A methionine sits on a helix at the heart of this site, on an HPt domain-containing protein from Psychrosphaera. Around it lie hydrophobic side chains and several acidic ones, all facing a nanobody binder.

Target: MKNTFCVDDLIMNFEGLPEVMLIDALESYCSEAQVYITELRSADLETSVRHAHSVKTMSKMVGARFMATICEEFEKTEGSGKVKKEHILAHWPEVKIEIETYVASLKY

Starting nanobody, numbered sequentially along the chain: QVQLVESGGGLVQAGGSLRLSCAASGSIENFWFVGWYRQAPGKQRELVAAITKSGNLFYADSVKGRFTLSRDNAKNTVYLQMNSLKPEDTAVYYCNVITGGPYWGQGTQVTVSS

This is the structural model for those sequences.
Amino acid sequence: MKNTFCVDDLIMNFEGLPEVMLIDALESYCSEAQVYITELRSADLETSVRHAHSVKTMSKMVGARFMATICEEFEKTEGSGKVKKEHILAHWPEVKIEIETYVASLKY
Amino acid sequence: QVQLVESGGGLVQAGGSLRLSCAASGSIENFWFVGWYRQAPGKQRELVAAITKSGNLFYADSVKGRFTLSRDNAKNTVYLQMNSLKPEDTAVYYCNVITGGPYWGQGTQVTVSS
């Protein structure tokens, strides 16, 4: 089962942070990771590995465990393993929707 | 790995000032969150001041107008200027940085005498 978004990881990483700061972190994740994901579609291998590293790091911070795992595998194997960039691209909408849903629950 | 070293704590009379420093081993431009927490004896650690990568600032109500958080990216250092100190500000102050996970410094003691 995919660990699309783990709220417990978010809360642990952002100890005692007010909801407004958690919302800021999550919205920043969605907007910044989206830039890397969009560029990933047409990036060469070297750039794709760097983008996977960036998305991995951001995903760990907010608790997007599966995204972090597949980005790490892609980075580690430089695309020569089981995880291809298309797996990262396909998973992104699931992560984004879950995080946006959580953010909406904090705002309303 | 990120290493954080706090400094600038000490003993000060009420009404006085201290400036805490937190030197990081990595670039703080890549941090999603940089903050100062404090913990008084027998109490839970509380957030005092923080800045996000986007530049949003937070201050606890108890320190607003007295404390100022700033950073120097060239030195990889975050500062907490503490003015008009009160005995209630007595605590161990910790620097916290979030980049791929949370990192904490060892803490620096601030003691404000009445």
């Amino acid at each position: 089962m995919k660990n699309t978004f783990c709220v417990d990881d978010l809360i642990m990483n952002f100890e005692g942070l007010p909801e407004v700061m958690l919302i800021d972190a999550l919205e920043s994740y969605c907007s910044e990771a989206q830039v890397y994901i969009t560029e990933l579609r047409s990036a060469d291998l070297e750039t794709s590995v760097r983008h996977a590293h960036s998305v991995k790091t951001m995903s760990k911070m907010v608790g997007a465990r599966f995204m972090a795992t597949i980005c790490e595998e892609f980075e580690k194997t430089e695309g020569s393993g089981k995880v291809k960039k298309e797996h990262i691209l396909a998973h992104w909408p699931e992560v984004k929707i879950e995080i946006e849903t959580y953010v909406a629950s904090l705002k309303y | 790995q990120v290493q954080l070293v706090e400094s600038g704590g000490g003993l000060v009379q009420a009404g006085g000032s201290l400036r805490l420093s937190c030197a990081a081993s990595g670039s703080i431009e890549n941090f999603w969150f940089v903050g100062w927490y404090r913990q008084a004896p027998g109490k839970q650690r509380e957030l005092v001041a923080a800045i996000t990568k986007s530049g949003n600032l937070f201050y606890a109500d108890s320190v607003k107008g007295r404390f100022t958080l700033s950073r120097d990216n060239a030195k990889n250092t975050v500062y907490l200027q503490m003015n008009s100190l009160k005995p209630e500000d007595t605590a161990v102050y910790y620097c916290n940085v979030i980049t791929g996970g949370p990192y904490w410094g060892q803490g620096t003691q601030v003691t404000v005498s009445s």

That methionine is the target's M21, and the binder's F33, T52 and F58 all meet it. Binder W32 and I98 cover the patch around target M61. The target's D24 takes hydrogen bonds from CDR2, while its E32 and E15 pair with binder K53 and R45. Nobody has measured binding here; every structure and outcome comes from a prediction model.

## W32Q and F33W

Predicted binding after W32Q and F33W is sharply reduced. In the starting binder, these CDR1 residues cover target S28, Y29, E32, M58 and M61 (W32) and L17 and M21 (F33). The model cannot place the mutant reliably, so there are no new contacts to read, and neither mutation can be singled out.

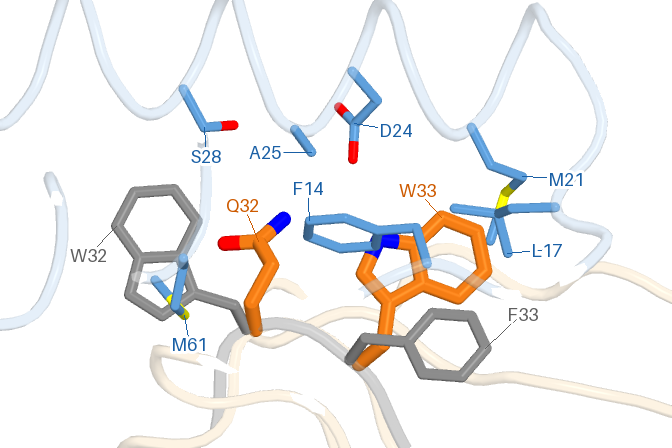
W32Q and F33W laid onto the earlier pose near target M21, S28 and M61, with old side chains gray, new ones orange and target residues blue. Only one of the repeated predictions is pictured each time, with dashes for its possible hydrogen bonds; some don't hold up in repeat predictions, and the text doesn't count them.

## G100H

The G100H mutant is predicted to engage the target about as strongly as the running best. In CDR3, G100 only grazes target T57 and M61. Histidine rests against T57, apparently to little benefit, and glycine stays.

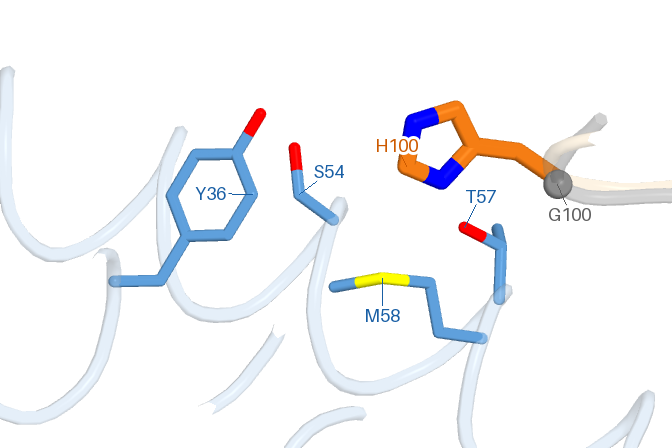
G100H near target T57 and M58, with the old binder laid onto the new pose.

## T52R

One would expect T52R to bind far more weakly than the running best. The binder's T52 fits against target M21 and hydrogen-bonds to D24. Arginine might seem a natural partner for aspartate, but no dependable complex emerges, probably because it is too long for this space.

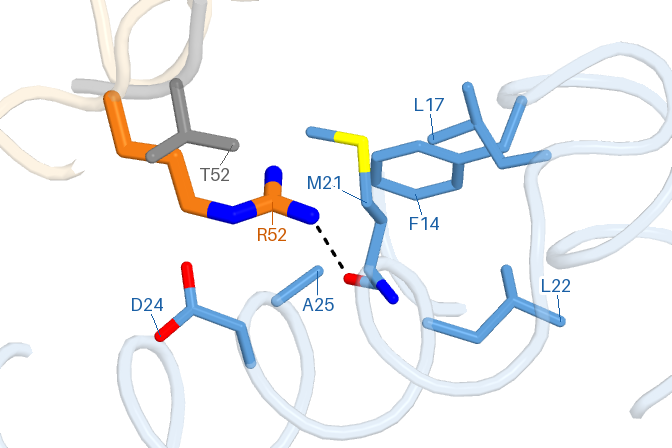
T52R with target M21, D24 and A25.

## T52S

Modelled binding improves after T52S. Serine keeps the contacts with target M21 and D24, hydrogen bond included, while binder F33 gains target A25 and binder P102 gains M61. Shedding a methyl group may let the surfaces settle closer. This becomes the running best.

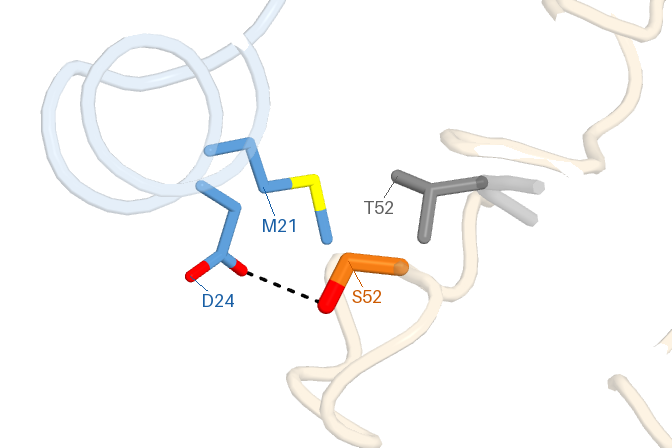
T52S beside target M21 and D24.

## F33I and S52R

The mutant carrying F33I and S52R is predicted to engage the target far less strongly than the running best. Binder F33 had met target F14, L17, M21 and A25, and S52 had bonded to D24; now the placement is uncertain. Arginine at 52 was damaging alone, so this says little about isoleucine.

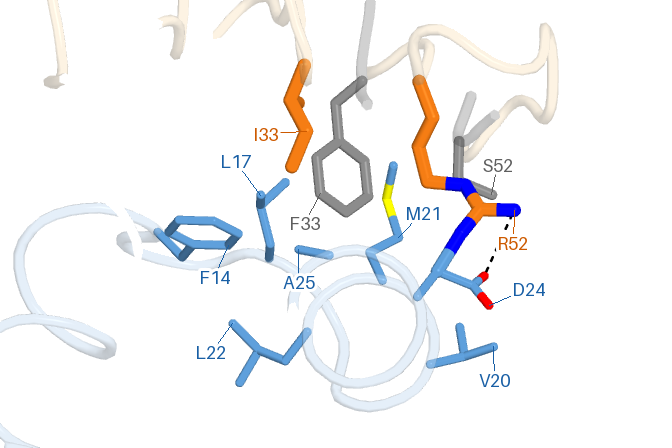
F33I and S52R among target F14, L17, M21 and D24.

## G100R

One would expect G100R to bind more weakly than the running best. Arginine reaches target M58, which glycine only skimmed, but binder F33 loses M21 and A25. Since histidine was tolerated, arginine's length or charge may be what unsettles the interface.

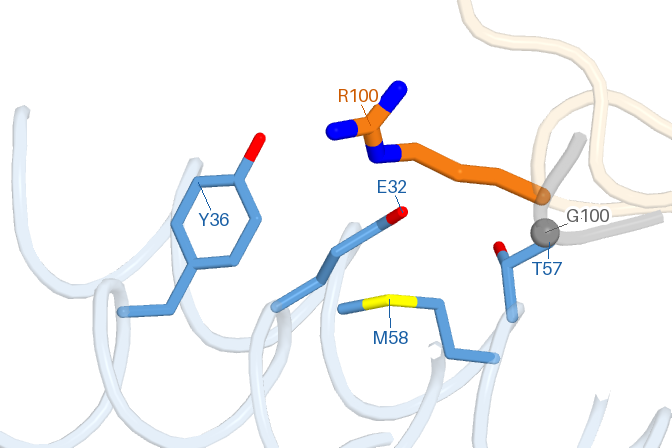
G100R near target E32, T57 and M58.

## F33Y and F58V

Predicted binding after F33Y and F58V is essentially unchanged. Binder Y33 keeps target F14, L17 and M21 but not A25, and V58 meets P18 and M21 as phenylalanine did. Binder W32 loses target M61. The two effects could be small or could cancel; neither mutation is kept.

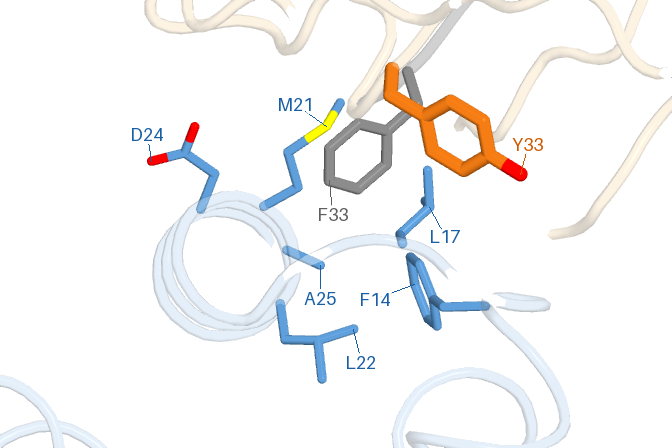
F33Y with target F14, L17, M21 and A25.

## W32M

The W32M mutant engages the target less strongly than the running best in the model. The binder's tryptophan spans target F14, S28, Y29, E32, M58, M61 and V62, and hydrogen-bonds to E32. Methionine retains only F14 and M61. A flexible chain presumably cannot replace the broad ring and its NH donor.

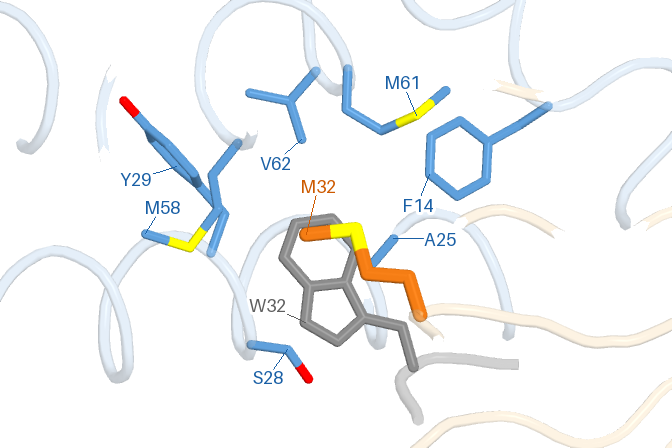
W32M facing target F14, Y29, M58, M61 and V62.

## I51L and N56M

One would expect I51L with N56M to bind about as tightly as the running best. Binder position 51 hardly reaches target M21 either way. At 56, methionine trades the hydrogen bond to D24 for contact with V20, M21 and D24, while binder W32 loses its bond to target E32. Gains and losses seem to balance, and neither mutation is retained.

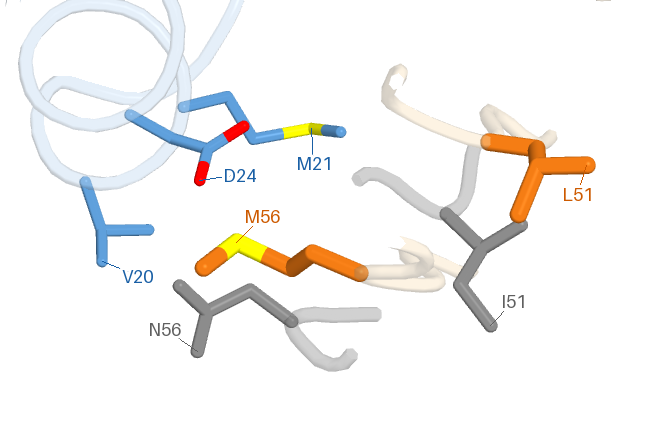
N56M and I51L near target V20, M21 and D24.

## F33W

Computed binding is reduced after F33W alone. Tryptophan keeps target L17 and M21 but loses F14 and A25. The larger ring touches less of the target, which suggests it fits this hydrophobic spot poorly.

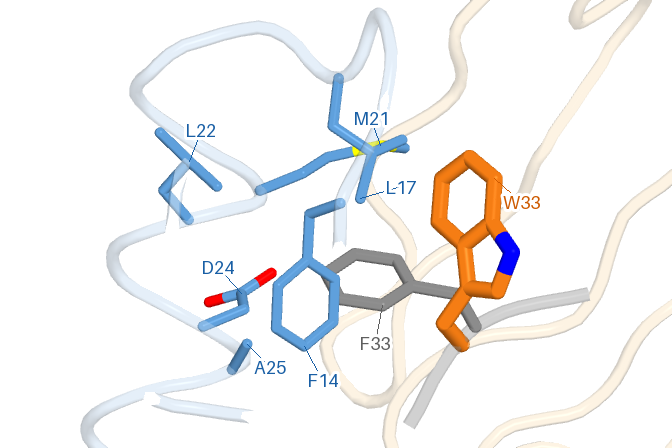
F33W among target F14, L17, M21 and A25.

## I98P

The I98P mutant is predicted to engage the target less strongly than the running best. In CDR3, I98 bridges target F14 and M61, whereas proline reaches only F14. Binder P102 also loses M61. Proline's shorter reach and constrained backbone could both contribute.

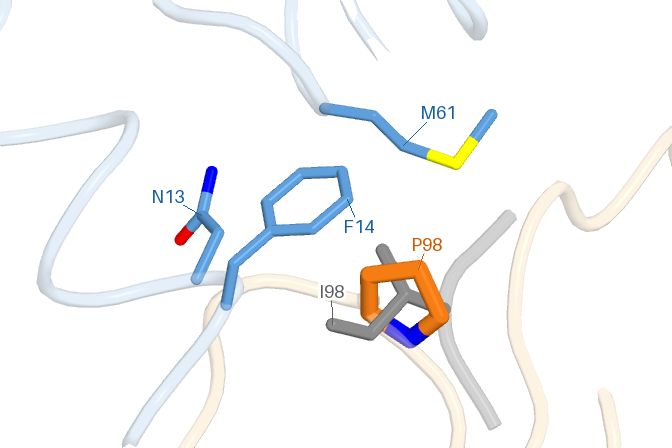
I98P near target F14 and M61, with the old binder laid onto the new pose.

## F33I

One would expect F33I alone to bind far more tightly than the running best. Isoleucine keeps target F14, L17 and M21 and gives up A25; binder W32 loses M61 and binder F58 loses M21. The contacts alone do not explain the gain, though a compact branched side chain may fit better than a ring. F33I joins T52S in the running best.

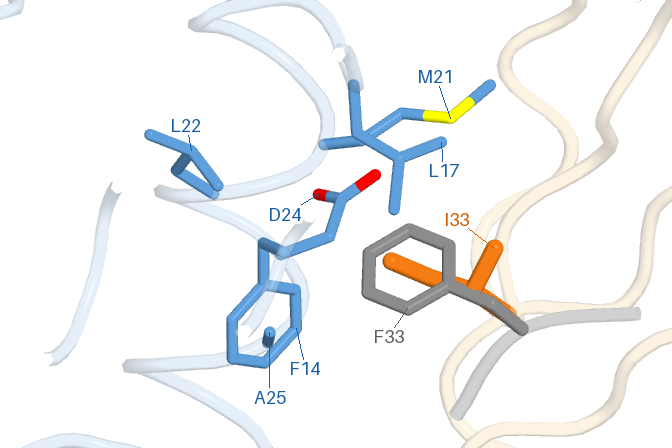
F33I with target F14, L17, M21 and A25.

## S54L

Modelled binding after S54L is about the same. The binder's S54 hydrogen-bonds to target D24, and leucine simply leans against that residue. This bond looks dispensable, perhaps because binder S52 and N56 also serve D24. Serine stays.

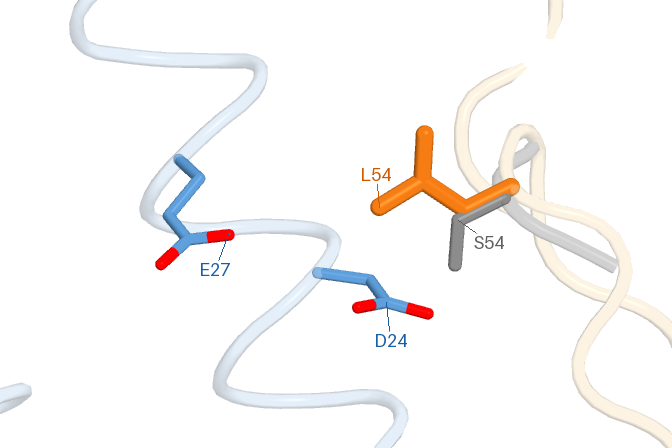
S54L beside target D24 and E27.

## F58W

The F58W mutant is computed to engage the target less strongly than the running best. Either ring at binder position 58 rests on target P18, so the contacts offer no explanation. The indole may be too bulky here.

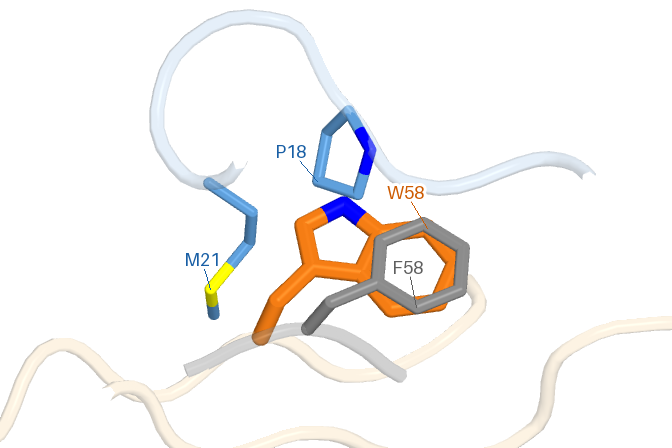
F58W near target P18 and M21.

## L57W and P102S

One would expect L57W with P102S to bind more tightly than the running best. Binder position 57 remains at the fringe of target M21, serine at 102 meets M61 as proline did, and binder W32 loses F14. Removing proline might relax CDR3, but the contacts reveal no cause and neither mutation is tested alone. Both are carried forward.

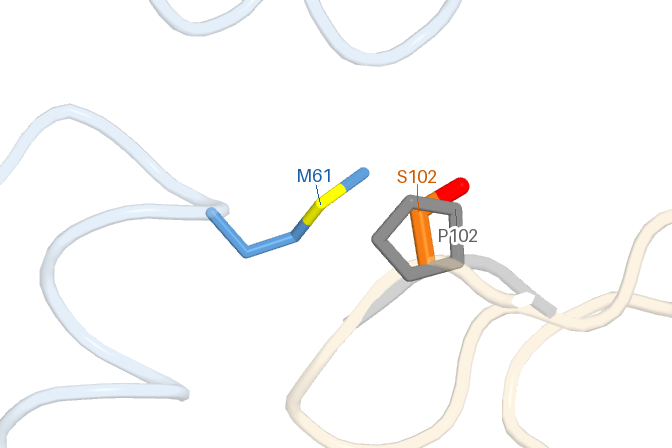
P102S against target M61.

## F58Y

Predicted binding after F58Y is effectively unchanged. Tyrosine covers target P18 as phenylalanine does, and its hydroxyl finds no partner on the target. The binder keeps F58.

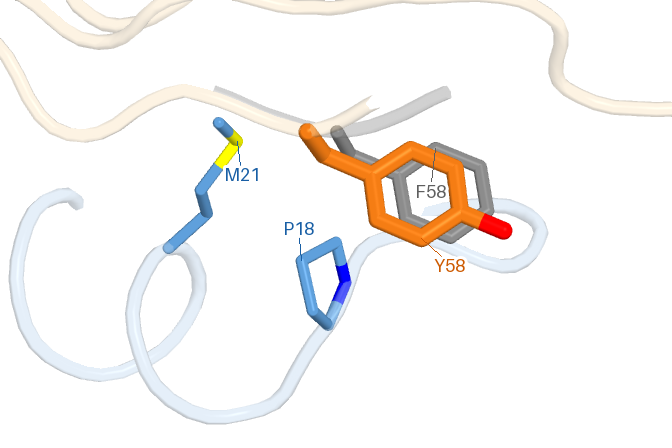
F58Y with target P18 and M21.

## I33Y

The I33Y mutant is predicted to engage the target less strongly than the running best. Tyrosine keeps target F14, L17 and M21, adds A25, and hydrogen-bonds to D24 and the backbone of M21 and A25. However, binder W32 shifts toward F14 and M61, losing target S28 and E32, hydrogen bond included. The ring seems to make its new bonds at its neighbour's expense.

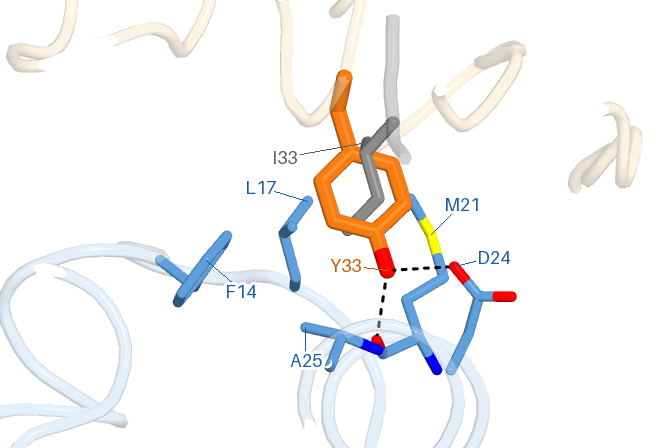
I33Y among target F14, L17, M21, D24 and A25.

## W57I

One would expect W57I to bind about as tightly as the running best. Both binder side chains only brush target M21, although binder S52 regains contact with it. Tryptophan seems inessential, which hints, without proving, that P102S drove the earlier paired gain. W57 stays.

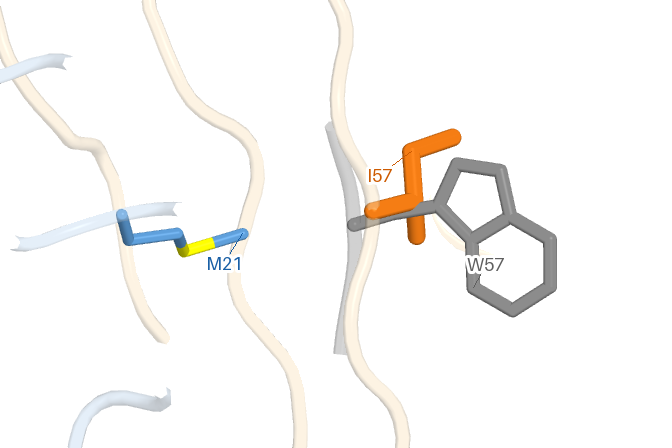
W57I near target M21.

## What this target wants

The best design overall carries F33I, T52S, L57W and P102S. It is predicted to bind far better than the starting nanobody, with a confidently modelled interface.

Final sequence: QVQLVESGGGLVQAGGSLRLSCAASGSIENFWIVGWYRQAPGKQRELVAAISKSGNWFYADSVKGRFTLSRDNAKNTVYLQMNSLKPEDTAVYYCNVITGGSYWGQGTQVTVSS

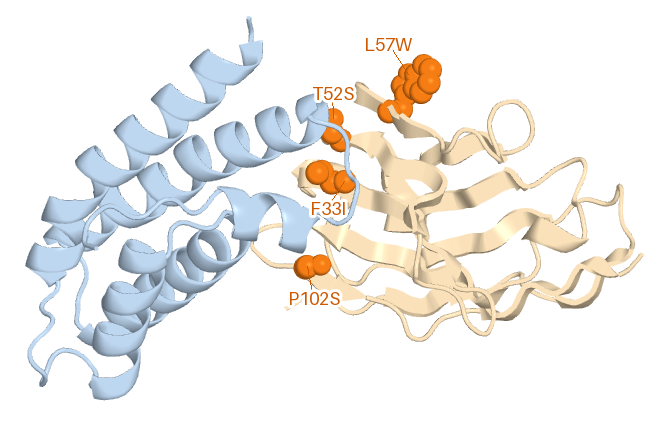
The final complex, with the target pale blue, the binder pale orange and side chains that differ from the start as orange spheres.

The predictions favor a broad ring at binder position 32, where tryptophan covers target Y29 and M58 and bonds to E32. Next door, position 33 does best with compact isoleucine against target F14, L17 and M21. Binder position 52 wants a small hydroxyl for D24, and I98 suits the surface across F14 and M61. Phenylalanine or tyrosine at binder 58 serves target P18.

The binder's Y37 and R45 hold target E15, and its K53 pairs with E32, although none is tested by mutation. Binder positions 54 and 57 look tolerant, and serine at 102 is favored only as part of a pair.

The predictions argue against arginine at binder 52 or 100, aromatic rings at 33, tryptophan at 58, methionine at 32 and proline at 98. Around target M21, they tend to favor a snug, smaller side chain over added bulk.